The target is a DUF6894 family protein from Methylobacterium, or possibly one domain of it. Its binding site is a stretch of β-strands and their connecting loops, bordered by helix, where hydrophobic side chains lie among polar ones. The binder is a nanobody, numbered sequentially along its chain rather than by an antibody scheme.

Target sequence: MEVHMICRFYFDLADGHTAIQDEEGVEADNYDQALRQASAEIDAMHVRGEMAGIAPYWQLVIRDENGTILSSIPLS

Starting nanobody: QVKLQQSGGGLVQPGGSLRLSCAASESISSAFLLGWYRQAPGNQRELVATINSYGETYYADSVKGRFTISRDNAKNTVYLQMNNLEPGDTAVYYCNLAFIDEDGTFHRYWGQGTQVTVSS

Here is the predicted structure of the unmutated complex.
Amino acid sequence: MEVHMICRFYFDLADGHTAIQDEEGVEADNYDQALRQASAEIDAMHVRGEMAGIAPYWQLVIRDENGTILSSIPLS
Amino acid sequence: QVKLQQSGGGLVQPGGSLRLSCAASESISSAFLLGWYRQAPGNQRELVATINSYGETYYADSVKGRFTISRDNAKNTVYLQMNNLEPGDTAVYYCNLAFIDEDGTFHRYWGQGTQVTVSS
Repeated sequence: MEVHMICRFYFDLADGHTAIQDEEGVEADNYDQALRQASAEIDAMHVRGEMAGIAPYWQLVIRDENGTILSSIPLS
Repeated sequence: QVKLQQSGGGLVQPGGSLRLSCAASESISSAFLLGWYRQAPGNQRELVATINSYGETYYADSVKGRFTISRDNAKNTVYLQMNNLEPGDTAVYYCNLAFIDEDGTFHRYWGQGTQVTVSS
């Protein structure tokens, strides 16, 4: 018997004082998958040129459904 | 208000090891993200490693396999074990504590900084 677990993770943008919260979130099987999705989103932001004007201290913050911070990844 | 007190830095030869410690003035909550950042002169502050309340970790590519982050909630302390140190690891290391409160406000606290120097 297999139990499939899908969790929802939120990718907030934070500058150390404020956060722009992700309201929709993404589905992933676990923390490692959420990390890969977050890294891919950062890479995609670079390719699309969306990093222009973002200060180097901004981070993508991974949050779970309980509001717990799981990781904080620099955008640059 | 959380205060973070660091210790354990110093001068070491390439290939050597150091262990950094960071003690919090208050109990480390299960919701806190703990981490280490570093900043060399003339460079941006960069993330080194984080560990969340579930024990899940993240490492910068430049330190993977050489550095290990850990936490001891009973001692309110986070550690960074640094092995096989290289001159490029020379920096001031800062411990960091972060969380998002019930209102969605992001909080971040920094230690005072600890110098690590790797020189031949």

All structures and effects on binding described here are a prediction model's estimates, not measurements. Each round mutates the template, meaning the best nanobody so far, and is judged against it.

The first round alters CDR2. Were the binder to take on Y54F/E56Y, the predicted result would be a large loss of binding. In the template, Y54 hydrogen-bonds to target D64 and rests on T68 and L70, while binder E56 lies against target Y31. The variant cannot be placed reliably. Phenylalanine lacks the hydroxyl that suits an aspartate, but the bulkier residue at 56 could also be responsible.

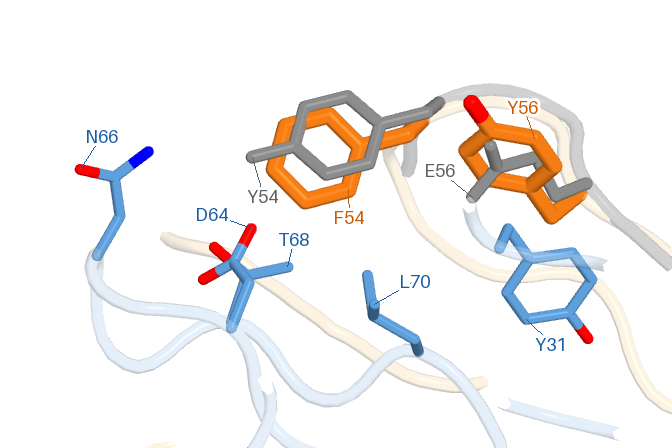
Y54F/E56Y on the template's pose near target Y31, D64 and L70, with old side chains gray, new ones orange and target residues blue. Dashes in these pictures mark polar contacts in a single prediction; the description keeps to bonds found in a majority of the models.

If A31D were made in CDR1, predicted binding would be severely compromised. Binder A31 only grazes target T68 and I69, and with aspartate no dependable complex emerges. So light a contact explains little, although a carboxylate may be unwelcome near an isoleucine and the acidic target D64.

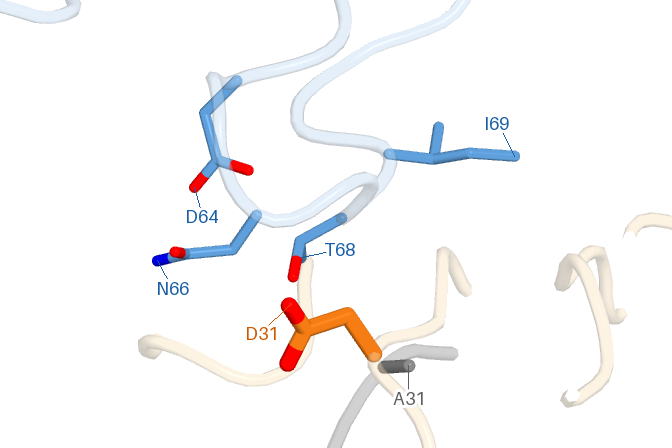
A31D on the template's pose, beside target D64, T68 and I69.

If the binder is edited by T50N/R108Q, it is expected to bind much less strongly. Its T50, in CDR2, brushes target S71, and its R108, in CDR3, hydrogen-bonds to target Q59 and S72. The variant's placement is uncertain. Glutamine is shorter than arginine and may not reach both partners, but the two mutations cannot be separated here.

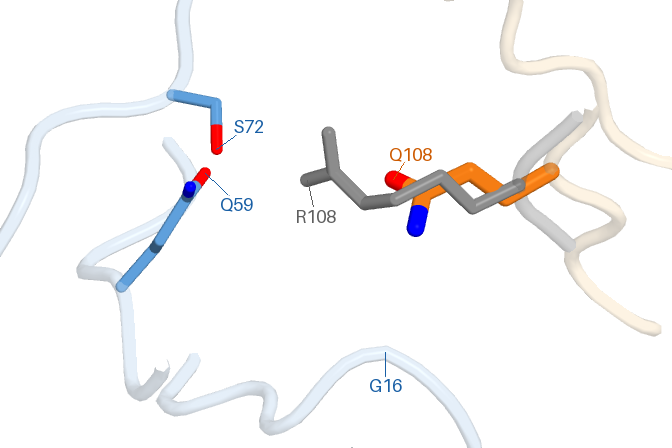
R108Q on the template's pose, near target Q59 and S72.

With R108L alone, predicted affinity falls steeply, and the model again fails to settle on a complex. Leucine has no side-chain donor to offer target Q59 or S72. This single mutation suggests that the arginine's long, polar reach matters in its own right.

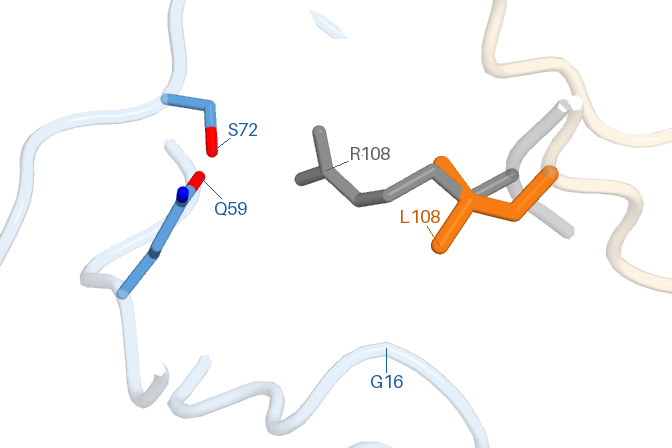
R108L on the template's pose, with target G16, Q59 and S72.

Should Y54G/T57Y be made in CDR2, recognition is predicted to deteriorate sharply. Glycine removes both the ring that covers target T68 and L70 and the hydroxyl that meets D64. Tyrosine adds bulk at binder position 57, whose backbone hydrogen-bonds to target Y31. Either change might account for the lack of a credible binding geometry.

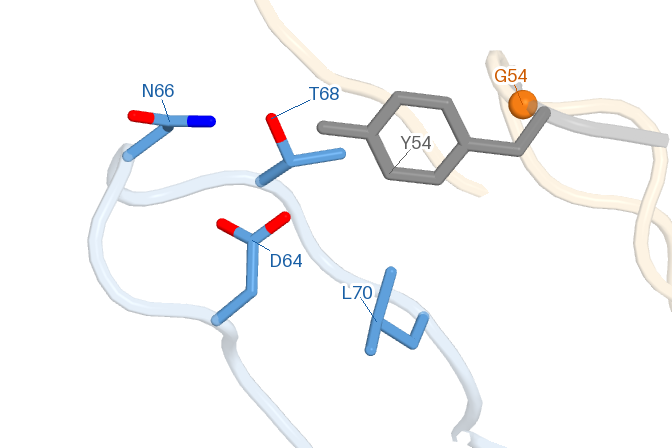
Y54G on the template's pose, facing target D64, T68 and L70.

Were the binder to take on N52I, also in CDR2, the computed result would be a major loss of binding. N52 lies against target L70 and hydrogen-bonds to its backbone. Isoleucine might seem a natural neighbor for leucine, but its side chain cannot satisfy a backbone polar group, which plausibly explains why no firm pose is found.

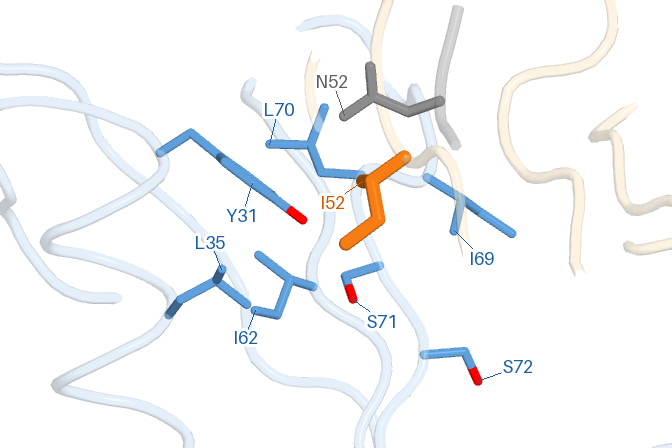
N52I on the template's pose, among target I69, L70 and S71.

If Y54H were made, predicted binding would be badly compromised, with no well-defined complex. Histidine is aromatic and can hydrogen-bond, yet it is shorter than tyrosine and probably cannot reach target D64 while covering T68 and L70. All three replacements of binder Y54 fare poorly, though only this one is tested alone.

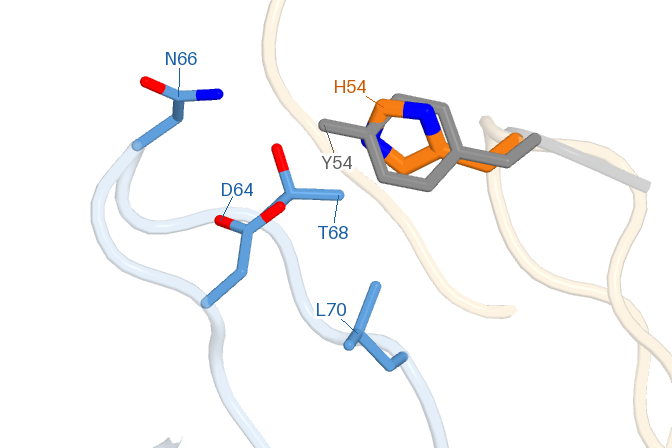
Y54H on the template's pose, near target D64, N66 and L70.

If the binder is edited by Y58N in CDR2, it is predicted to bind more strongly. The tyrosine packs against target L35 and I73, whereas asparagine keeps only the L35 contact. Meanwhile, binder T50 gains a hydrogen bond to target S71. Shedding the large ring may let the neighboring strand sit more favorably, outweighing the lost packing. Y58N enters the template.

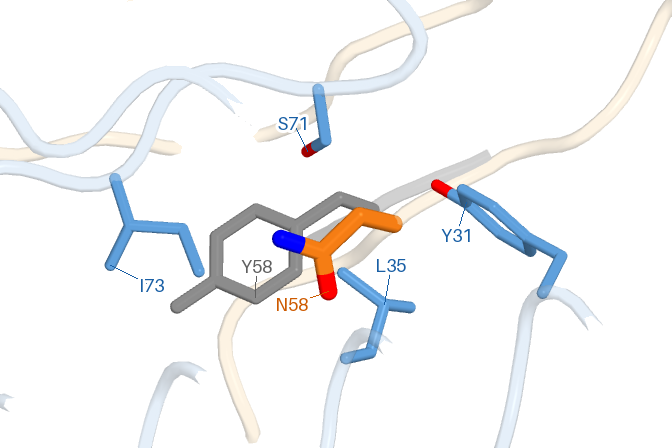
Y58N with target L35, S71 and I73.

With T57L, modelled affinity drops markedly and the binder's position becomes doubtful. T57 bonds to target Y31 through its backbone, which leucine retains, so the contacts do not explain the loss. The small, β-branched threonine may help hold the local shape of CDR2.

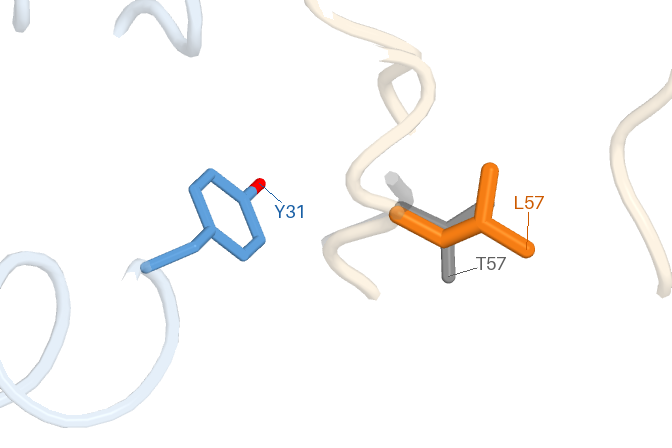
T57L on the template's pose, beside target Y31.

Should F99V be made in CDR3, recognition is expected to deteriorate greatly. Binder F99 makes only glancing contact with target I69, too little to explain why the valine variant has no trustworthy pose. Perhaps the ring supports the CDR3 loop itself.

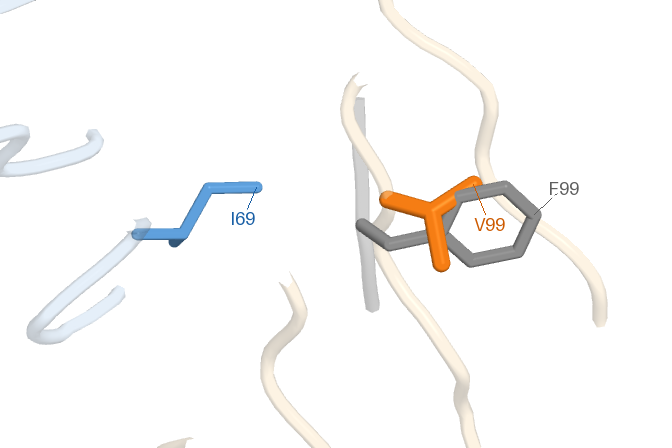
F99V next to target I69.

Were the binder to take on F106L, further along CDR3, the predicted result would be essentially no change in binding. Phenylalanine packs against target A14, G16, V61 and I69, and leucine reaches the same residues only lightly. Binder I100 gains packing on target R63, while binder T50 loses its bond to target S71. A smaller hydrophobe seems adequate on this largely nonpolar patch, but the template keeps F106.

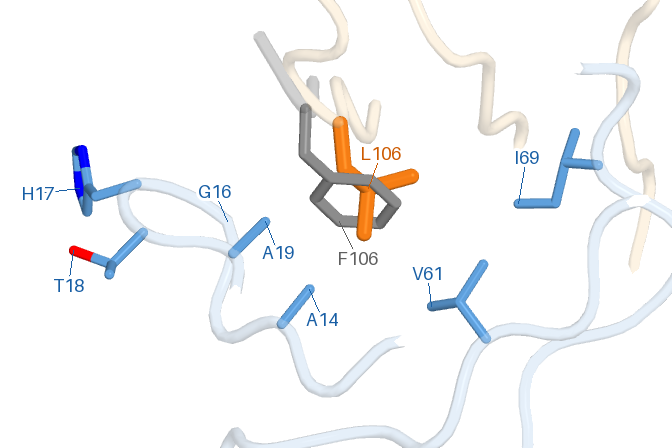
F106L over target A14, G16, V61 and I69.

If F106N were made, binding would probably be heavily compromised, and the model offers no convincing complex. Asparagine is close to leucine in size, so the contrast points to polarity: an amide makes a poor cover for target A14, V61 and I69.

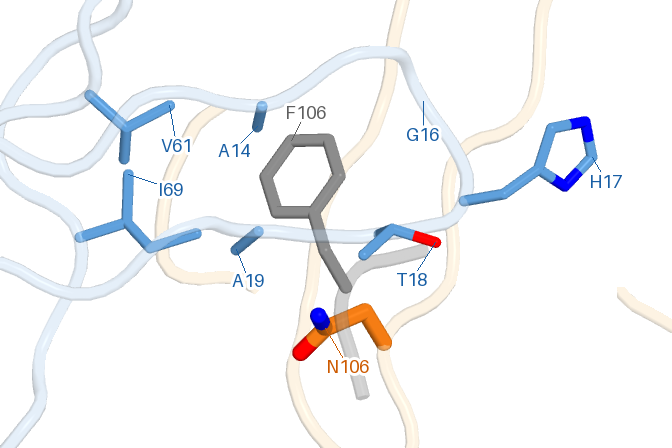
F106N on the template's pose, over target A14, V61 and I69.

If the binder is edited by F106Y, it is expected to bind more tightly. The ring keeps target A14, V61 and I69, gives up G16, and adds packing on D12 and A19, along with a hydrogen bond to D12. Binder I100 also packs against target R63. Tyrosine appears to suit a greasy patch with a polar rim, covering the former while its hydroxyl reaches the latter. F106Y joins Y58N in the template.

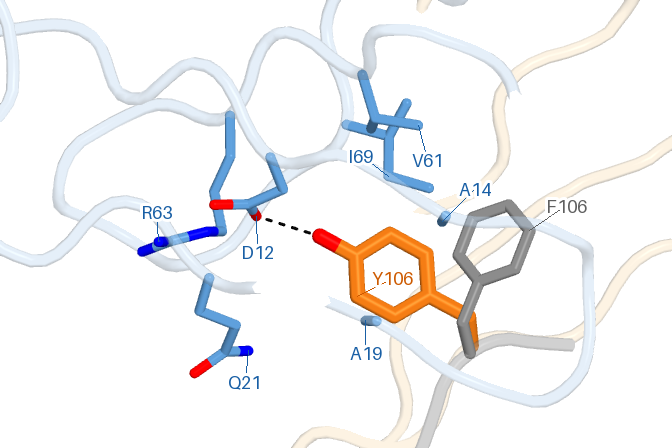
F106Y among target D12, A14, A19 and V61.

With S53N/G104R, in CDR2 and CDR3 respectively, predicted affinity plunges. Binder S53 just skims target T68, and binder G104 does the same at target Q21. These slight contacts do not explain the unresolved pose. Either larger side chain could crowd the interface or disturb its own loop.

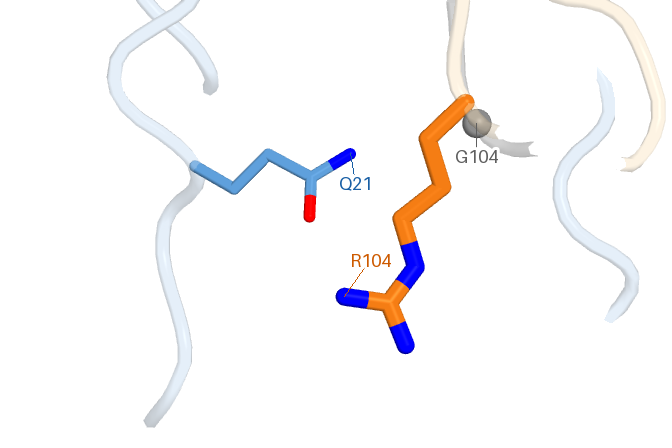
G104R on the template's pose, near target Q21.

Should T50Q/G104P be made, recognition is predicted to improve. Binder Q50 keeps the threonine's hydrogen bond to target S71 and, being longer, also packs on S72 and bonds to its backbone. Binder P104, like the glycine, hardly meets target Q21, but binder Y106 now hydrogen-bonds to that glutamine. The framework's Y37 loses its bond to target Q59. Glutamine's reach and a stiffer CDR3 are both plausible contributors, and the pair is carried forward together.

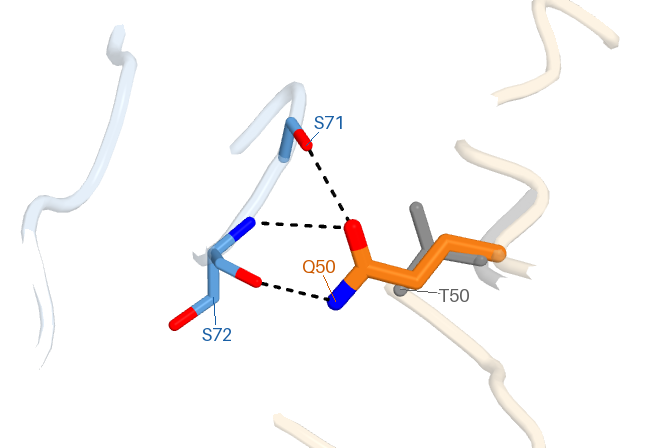
T50Q alongside target S71 and S72.

Were the binder to take on L33H in CDR1, the expected result would be a severe loss of binding. L33 nestles against target I69, S71 and S72, and the histidine variant has no secure placement. A flat, polar ring probably fits this spot less well than a branched hydrocarbon.

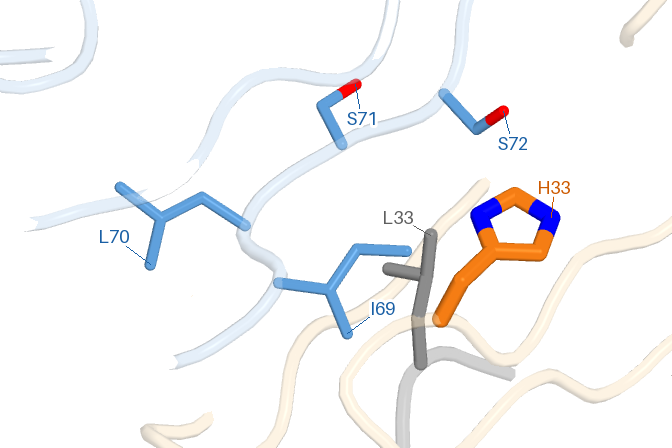
L33H on the template's pose, against target I69, S71 and S72.

If Q50T/Y106F were made, restoring two original residues, predicted binding would be gravely compromised. The binder gives up the glutamine that reaches target S72 and the hydroxyl that meets target D12 and Q21, and no reliable pose remains. This variant differs from the earlier Y58N template only by G104P, which suggests that the proline is no asset by itself and depends on Q50, Y106 or both.

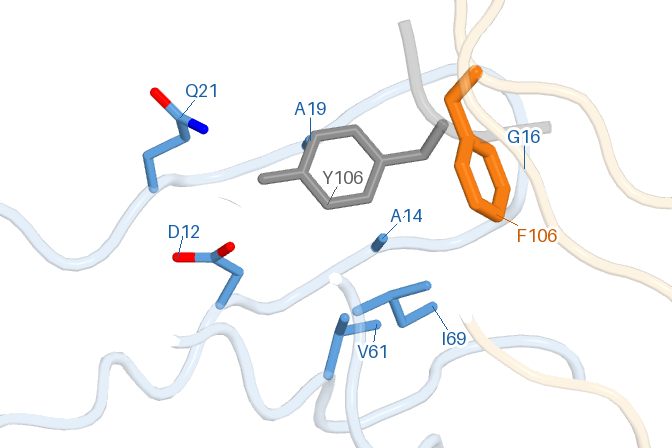
Y106F on the template's pose, near target D12, Q21 and V61.

If the binder is edited by L33V/Y106P, it is predicted to bind far less strongly, and its orientation is left in doubt. Valine shortens the side chain facing target I69, S71 and S72. Proline removes the aromatic ring and the bonds to target D12 and Q21, and may distort CDR3. Their separate costs are unknown.

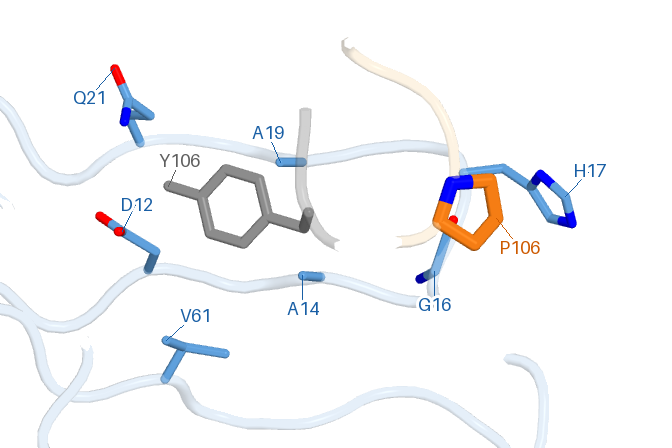
Y106P on the template's pose, with target D12, A14, Q21 and V61.

The best design overall carries T50Q/Y58N/G104P/F106Y. It has a confidently modelled interface and is predicted to bind far better than the starting nanobody.

Final sequence: QVKLQQSGGGLVQPGGSLRLSCAASESISSAFLLGWYRQAPGNQRELVAQINSYGETNYADSVKGRFTISRDNAKNTVYLQMNNLEPGDTAVYYCNLAFIDEDPTYHRYWGQGTQVTVSS

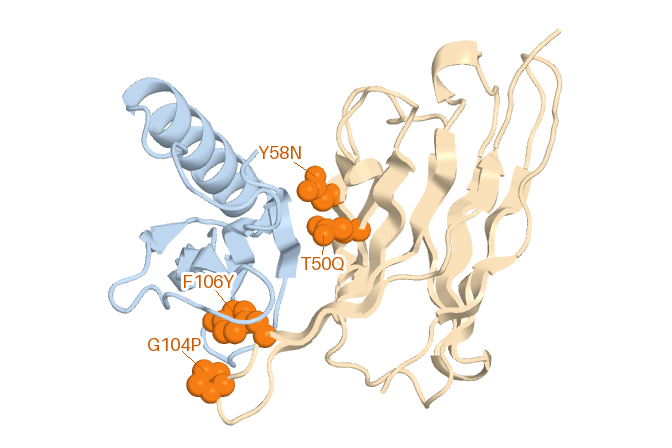
The whole final complex, with the target pale blue, the binder pale orange and the side chains that differ from the start as orange spheres.

The predictions favor a binder that combines hydrophobic packing with well-placed hydrogen bonds along target residues I69 to S72. On the binder, that means leucine at 33 against the target's I69 and two serines, asparagine at 52 for the target's L70 backbone, and glutamine at 50, selected together with P104, for target S71 and S72. Arginine at 108 also bonds to target S72 and, in the final model, packs on Q59. Two tyrosines flank this stretch: binder Y54 covers target T68 and L70 and bonds to D64 and N66, while binder Y106 covers target A14, A19 and V61 and bonds to D12 and Q21. Beside target L35, asparagine is preferred to tyrosine at binder position 58.

The same predictions disfavor aliphatic replacements for the binder's N52 and R108, histidine at 33 or 54, and a small polar residue at 106, where leucine merely matches phenylalanine. They also favor keeping binder A31, T57 and F99, since a side chain with little direct contact is not necessarily free to change.